The target was a DUF4296 domain-containing protein from unclassified Ignavibacteria.

Target sequence: MIIKHFYSTFKLIFLVFTLYFSFGCNQNKIIEEEKFVKIYTDIIIAKETISGITLSSDTVLQRVLVKHNVSIEDYKATIQYYNQDSERWEKFFAKAIANLEKKRKKSAK

Starting binder sequence: SAERAFDRLADRLRLIRAAIRRIRERLPPDKLRRLVEALVERFGRVDPGEAREGPEEALQEQVLEADDLREFRREFLEAMDEVA

A model of the two together, with the target as the first chain:
């Protein structure tokens, strides 16, 4: 009798604990597309412009993410979200191209 | 110069976008996802000269079938010709 009551109480605690963890697992945030475009273009511009400097690719990525106040986990989750649909990537690259063209015009002056 | 660097990067992204558009109709979604993932990672880090060989190597490292690699190479080269 007492074992049945303890087992039921344990099941309830386990269920509550499981629900709590499920909410925690959904904390990765998909980065808004305009910001994601800026982050990506900042990364590739930095890599292109520092070819004569000893900074690693991982260091460049980390510095750009810190600059934009974005975690690596959110960056990776956003990539996986875009991987679900190639039209998302096509639209993304159209915006990234426009961003680079805008920066090119500023540098020409 | 900065203008040439921006032009090189923009041309690389135009190639990626064109390749995605051409290949989307011909590949299953899971293979397309892996292809796009490899392109995004590879072209974000590559010199123009290395970019010509990089996509095939990246795709082979991701264990794509030989027929898919040949199809990707054909579409990629056609996309390069359109941008050039």
């Amino acid at each position: 009798m007492i074992i049945k009551h303890f087992y039921s109480t344990f099941k309830l605690i386990f269920l509550v604990f499981t629900l709590y963890f499920s909410f925690g697992c959904n904390q990765n945030k998909i980065i808004e597309e305009e910001k994601f475009v800026k982050i990506y273009t900042d990364i590739i511009i930095a890599k292109e412009t520092i070819s004569g400097i000893t900074l690693s690719s991982d260091t460049v990525l980390q510095r750009v993410l810190v600059k934009h106040n974005v975690s690596i986990e959110d960056y990776k989750a956003t990539i996986q979200y875009y991987n679900q649909d190639s039209e998302r990537w096509e639209k993304f690259f159209a915006k990234a191209i426009a961003n680079l063209e805008k920066k090119r015009k500023k540098s020409a002056k | 110069s900065a203008e040439r660097a921006f032009d090189r990067l923009a041309d690389r992204l135009r190639l990626i976008r064109a390749a995605i558009r051409r290949i989307r109709e011909r590949l299953p979604p899971d293979k397309l996802r892996r292809l796009v993932e490899a392109l995004v990672e590879r072209f974000g880090r590559v010199d123009p000269g290395e970019a010509r060989e990089g996509p095939e190597e990246a795709l082979q490292e991701q264990v794509l079938e030989a027929d898919d690699l040949r199809e990707f190479r054909r579409e990629f080269l056609e996309a390069m010709d359109e941008v050039a």

All structures and binding outcomes described here came from computation rather than experiment.

Step 1 made the changes L32F+R33N in the binder's second helix. The starting design had no reliable placement on the target, so Leu32 and Arg33 had no known partners. The pair was predicted to be neutral. The binder still lacked a definite pose, and the starting design remained the parent.

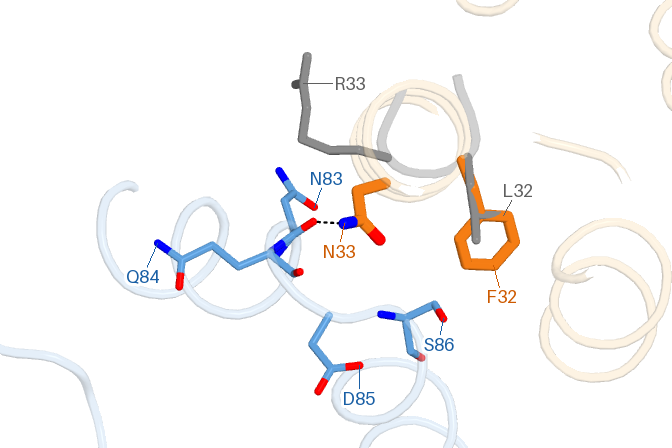
L32F+R33N near target Asn83, Gln84, Asp85 and Ser86, with old side chains in gray, new ones in orange and target residues in blue. The close-ups each come from a single predicted structure, whose polar contacts are dashed; the discussion ignores those that don't recur across predictions.

Step 2 tried F6Y in the first helix, where Phe6 likewise had no assignable contacts. This change was predicted to be helpful and gave a new parent. The binder now had a defined pose, with Tyr6 against target Ile45, Lys103, Arg104 and Ser107. The added hydroxyl probably suited these partly polar surroundings, while the ring could still cover Ile45.

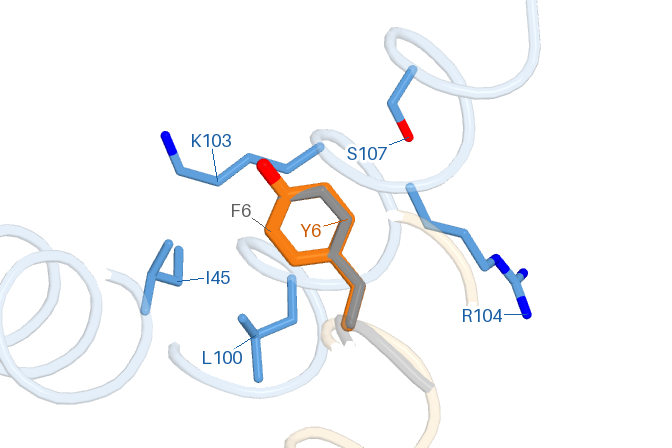
F6Y with target Ile45, Leu100, Lys103, Arg104 and Ser107.

Step 3 combined Y6M+I16M in the first helix, replacing that tyrosine and an isoleucine resting on target Phe93. The combination was predicted to be severely damaging and was discarded. The binder no longer had a dependable pose. Methionine, like phenylalanine, lacks the polar tip that position 6 may have needed, though the change at 16 could also have been responsible.

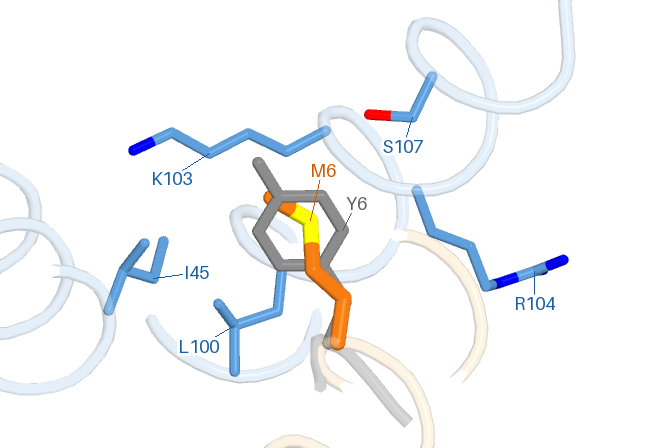
Y6M with target Ile45, Leu100, Lys103, Arg104 and Ser107.

In step 4, P29E+E37A altered the second helix. Pro29 had no consistent partner, and Glu37 lay against target Asn83. Predicted to be advantageous, the pair was carried forward. Glu29 hydrogen-bonded to the side chain and backbone of target Ser86, and Ala37 kept the Asn83 contact. The new bonds may have outweighed repulsion from nearby target Asp85, but neither change was tested alone.

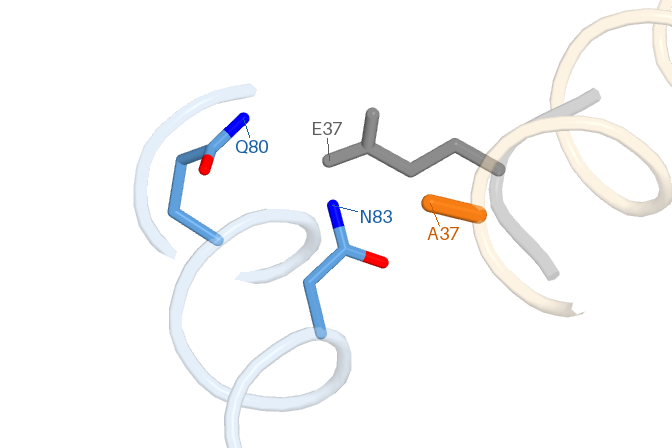
E37A with target Gln80 and Asn83.

Step 5 introduced V46G in a binder loop, where the valine only grazed target Lys47 and Ser57. It was predicted to be tolerated, and the parent stayed. Gly46 brushed target Ile44 and Lys47. Binder Leu13 gained hydrophobic contacts while binder Arg12 lost its salt bridge to target Glu48, shifts that may have canceled.

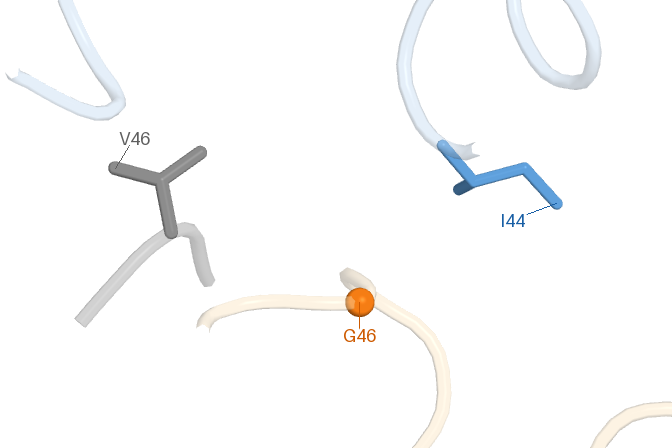
V46G with target Ile44, the old binder overlaid on the new pose.

Step 6 paired E3M+Y6K in the first helix. Glu3 had touched target Arg104, Ser107 and Ala108, hydrogen-bonding to the Ala108 backbone, while Tyr6 lay on Ile45, Lys103 and Arg104. The pair was predicted to be harmless but was not adopted. Met3 kept only Ser107, and Lys6 met target Ile45 and Leu100. Lysine's carbon chain and polar end may have stood in for tyrosine's ring and hydroxyl.

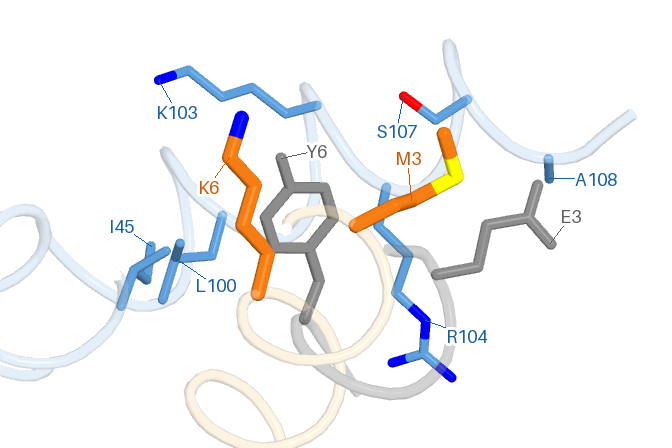
E3M+Y6K with target Ile45, Leu100, Lys103, Arg104, Ser107 and Ala108.

Step 7 tested L13S+L32I, one change in each of the first two helices. Leu13 sat on target Phe93, Ala96 and Ile97, and Leu32 on Ser86. These changes were predicted to be harmful and were dropped. Ser13 reached only Ile97, and Ile32 scarcely met Ser86. A small polar residue on a hydrophobic patch was the likelier cause, although the pairing left that unproven.

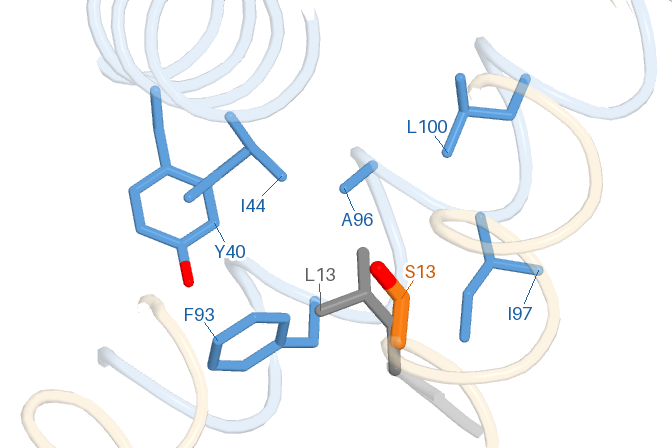
L13S with target Tyr40, Ile44, Phe93, Ala96, Ile97 and Leu100.

Step 8 placed P48R in the binder loop, where the proline had faint contact with target Ile50. The change was predicted to be neutral, leaving the parent in place. Arg48 found no lasting partner, which suggested a peripheral position.

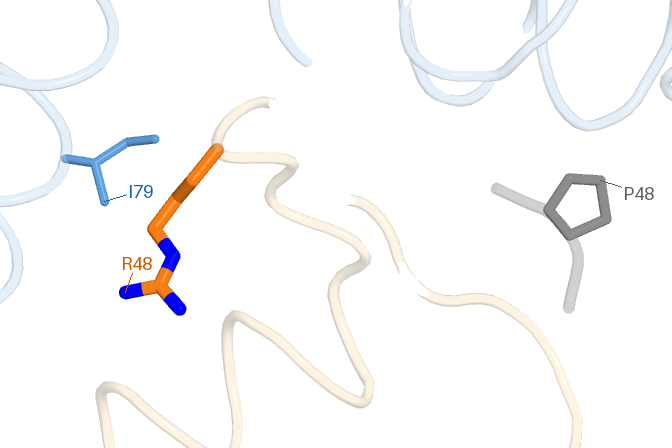
P48R with target Ile79, the old binder overlaid on the new pose.

Step 9 was R8K, at a first-helix arginine that leaned on target Glu48 and formed a salt bridge with it. The swap was predicted to be tolerated and was not retained. Lys8 preserved both interactions, so either long, positive side chain apparently served.

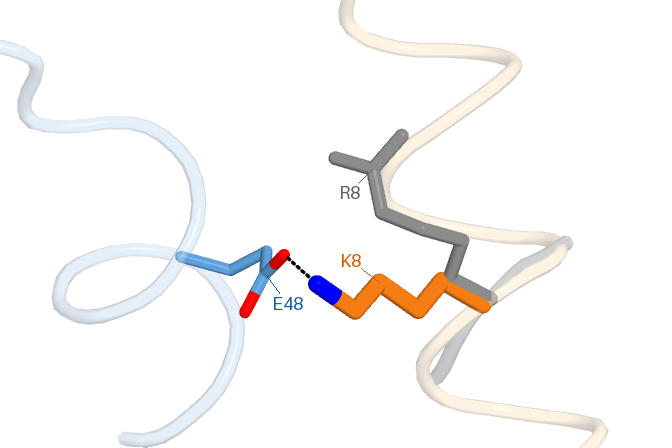
R8K with target Glu48.

Step 10 brought together D7F+A37L. Asp7, in the first helix, formed a salt bridge with target Arg104, and Ala37, in the second, touched target Asn83. The result was predicted to be damaging, so the parent was kept. Phe7 and Leu37 met the same partners, but the salt bridge was gone. That loss was a plausible cause, though extra bulk at 37 may have contributed.

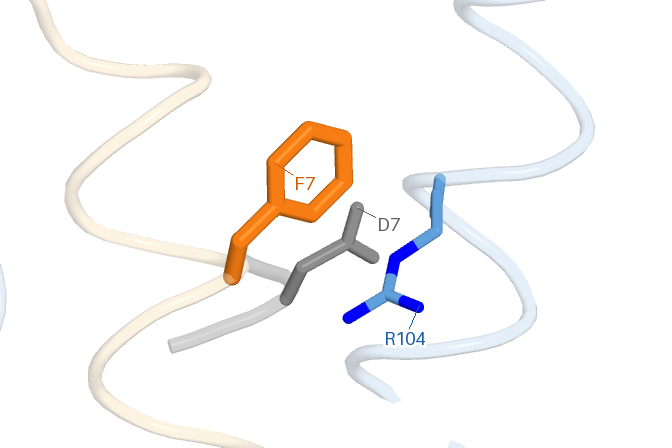
D7F with target Arg104.

Step 11 changed first-helix neighbors with I16V+R17Y. Ile16 contacted target Phe93, and Arg17 stretched across target Glu90, Phe93 and Ala94. Together the changes were predicted to be helpful, and this design became the parent. Val16 held on to Phe93, while Tyr17 kept the arginine's partners and added Ile97. Binder Leu13 and Ile20 also reached target Tyr40 and Trp89, respectively. A ring probably fitted this largely hydrophobic surface better, but its share could not be separated from the valine's.

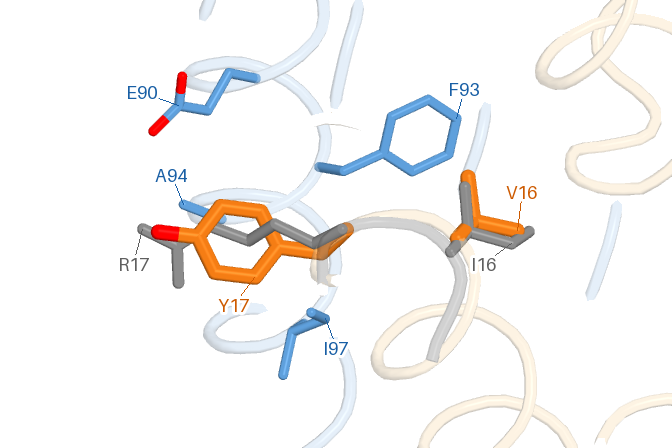
I16V+R17Y with target Glu90, Phe93, Ala94 and Ile97.

Step 12 applied L32A to the second helix, where the leucine by then only skimmed target Ser86. The change was predicted to be advantageous and was kept. Ala32 made equally light contact. Binder Arg24 gained target Glu90, while binder Arg33 lost contact with target Asn83 and a hydrogen bond to the Gln84 backbone. These shifts did not clearly explain the gain.

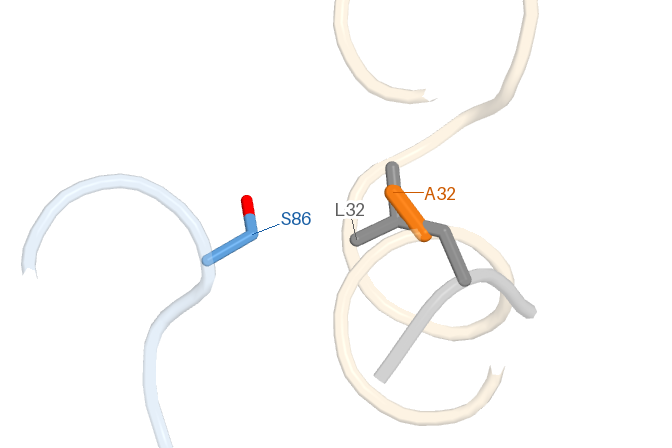
L32A with target Ser86.

Step 13 reversed a second-helix charge with E41K, at a residue with no regular target contact. This was predicted to be harmless, and the parent stood. Lys41 also lacked a partner, which probably made its charge unimportant.

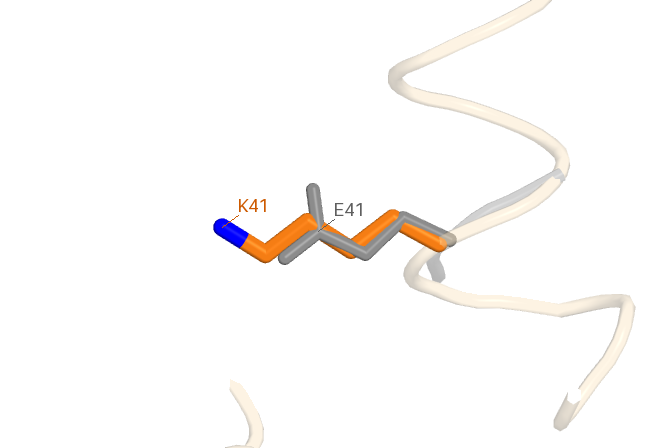
E41K, with no target residue close enough to be drawn.

Step 14 examined L13G+D47K. First-helix Leu13 now nestled among target Tyr40, Ile44, Phe93, Ala96, Ile97 and Leu100, and the loop's Asp47 formed a salt bridge with target Lys76 and touched Ile79. Predicted to be harmful, the pair was set aside. Gly13 only just reached Phe93 and Ile97, and Lys47 in the binder lost the aspartate's contacts. As in step 7, shrinking residue 13 likely left hydrophobic surface uncovered, though glycine's flexibility and the charge reversal could also have mattered.

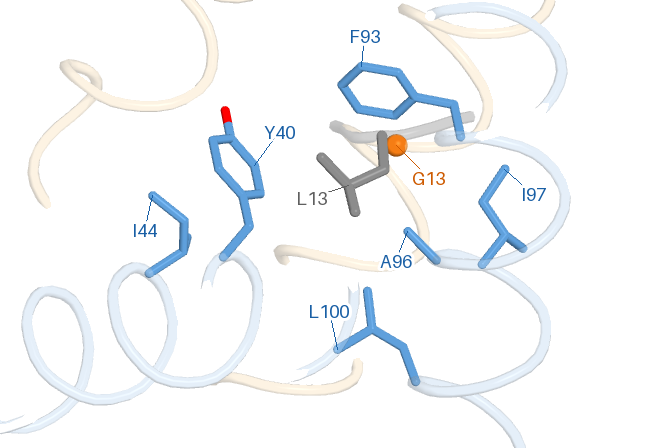
L13G with target Tyr40, Ile44, Phe93, Ala96, Ile97 and Leu100.

In step 15, R33T replaced a second-helix arginine lying against target Gln84. It was predicted to be tolerated and did not displace the parent. Thr33 kept that contact, which apparently required neither length nor charge.

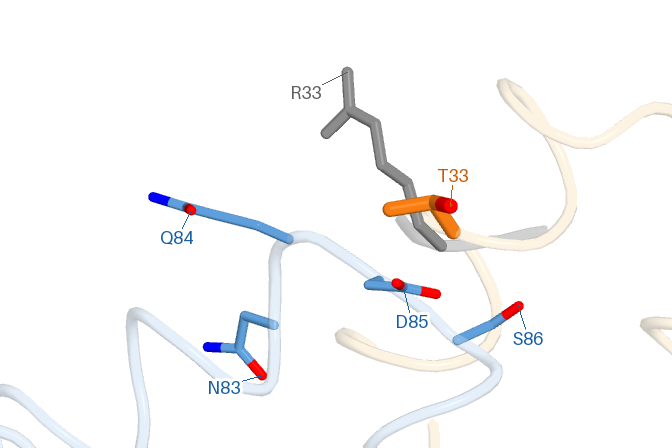
R33T with target Asn83, Gln84, Asp85 and Ser86.

Step 16 joined A5L+G44T. Ala5, in the first helix, touched target Glu48, and the backbone of Gly44, in the second, hydrogen-bonded to target Tyr40. The pair was predicted to be helpful and was adopted. Leu5 stayed on Glu48, while Thr44 settled against Tyr40 and made a backbone hydrogen bond to target Lys47. Binder Glu3 gained a salt bridge with target Arg104, though binder Val46 lost contacts. The larger side chains may have filled the interface better, but their separate effects were unresolved.

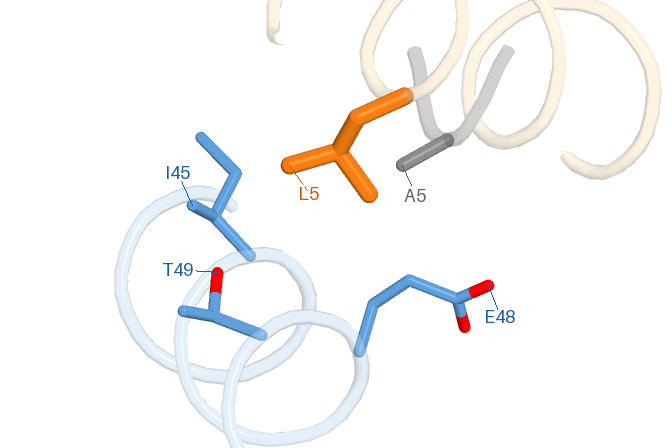
A5L with target Ile45, Glu48 and Thr49.

The step 16 design was the best overall, carrying A5L+F6Y+I16V+R17Y+P29E+L32A+E37A+G44T. It had a confidently modelled interface and was predicted to bind far better than the start.

Final binder sequence: SAERLYDRLADRLRLVYAAIRRIRERLPEDKARRLVAALVERFTRVDPGEAREGPEEALQEQVLEADDLREFRREFLEAMDEVA

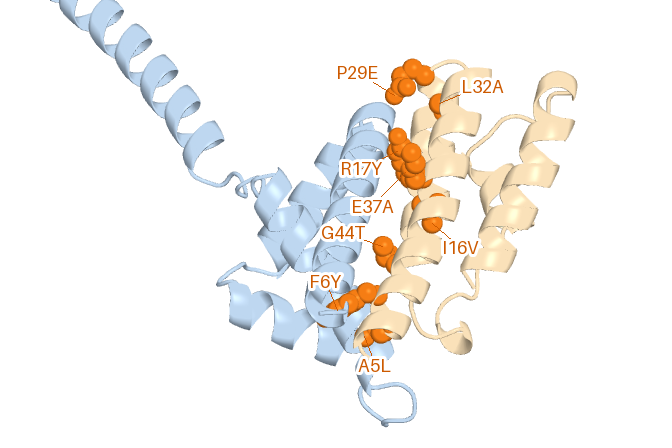
The final complex, with the target in pale blue, the binder in pale orange and side chains that differ from the start as orange spheres.

The predictions favored a binder whose first helix covered the target's hydrophobic face. Binder Leu13 was central, spanning target Tyr40, Ile44, Phe93, Ala96, Ile97 and Leu100. Around it, binder Leu9 covered target Ile44 and Ile45, and Val16, Tyr17, Ile20 and Val40 gathered on target Phe93. Position 6 seemed to need a substantial side chain with a polar end, with tyrosine best supported.

Complementary charges bordered this core in the model. Acidic binder residues 3 and 7 faced target Arg104, basic residues 8 and 12 faced Glu48, Arg14 met Glu101, and Arg21 and Arg24 met Glu90. On the second helix, the favored design had a hydrogen-bonding glutamate at 29, alanines at 32 and 37, and threonine at 44, while positions 33 and 41 appeared permissive.

The predictions argued against shrinking Leu13, putting methionines at 6 and 16, and giving up the acids at 7 and 47, although each of these warnings came from paired changes.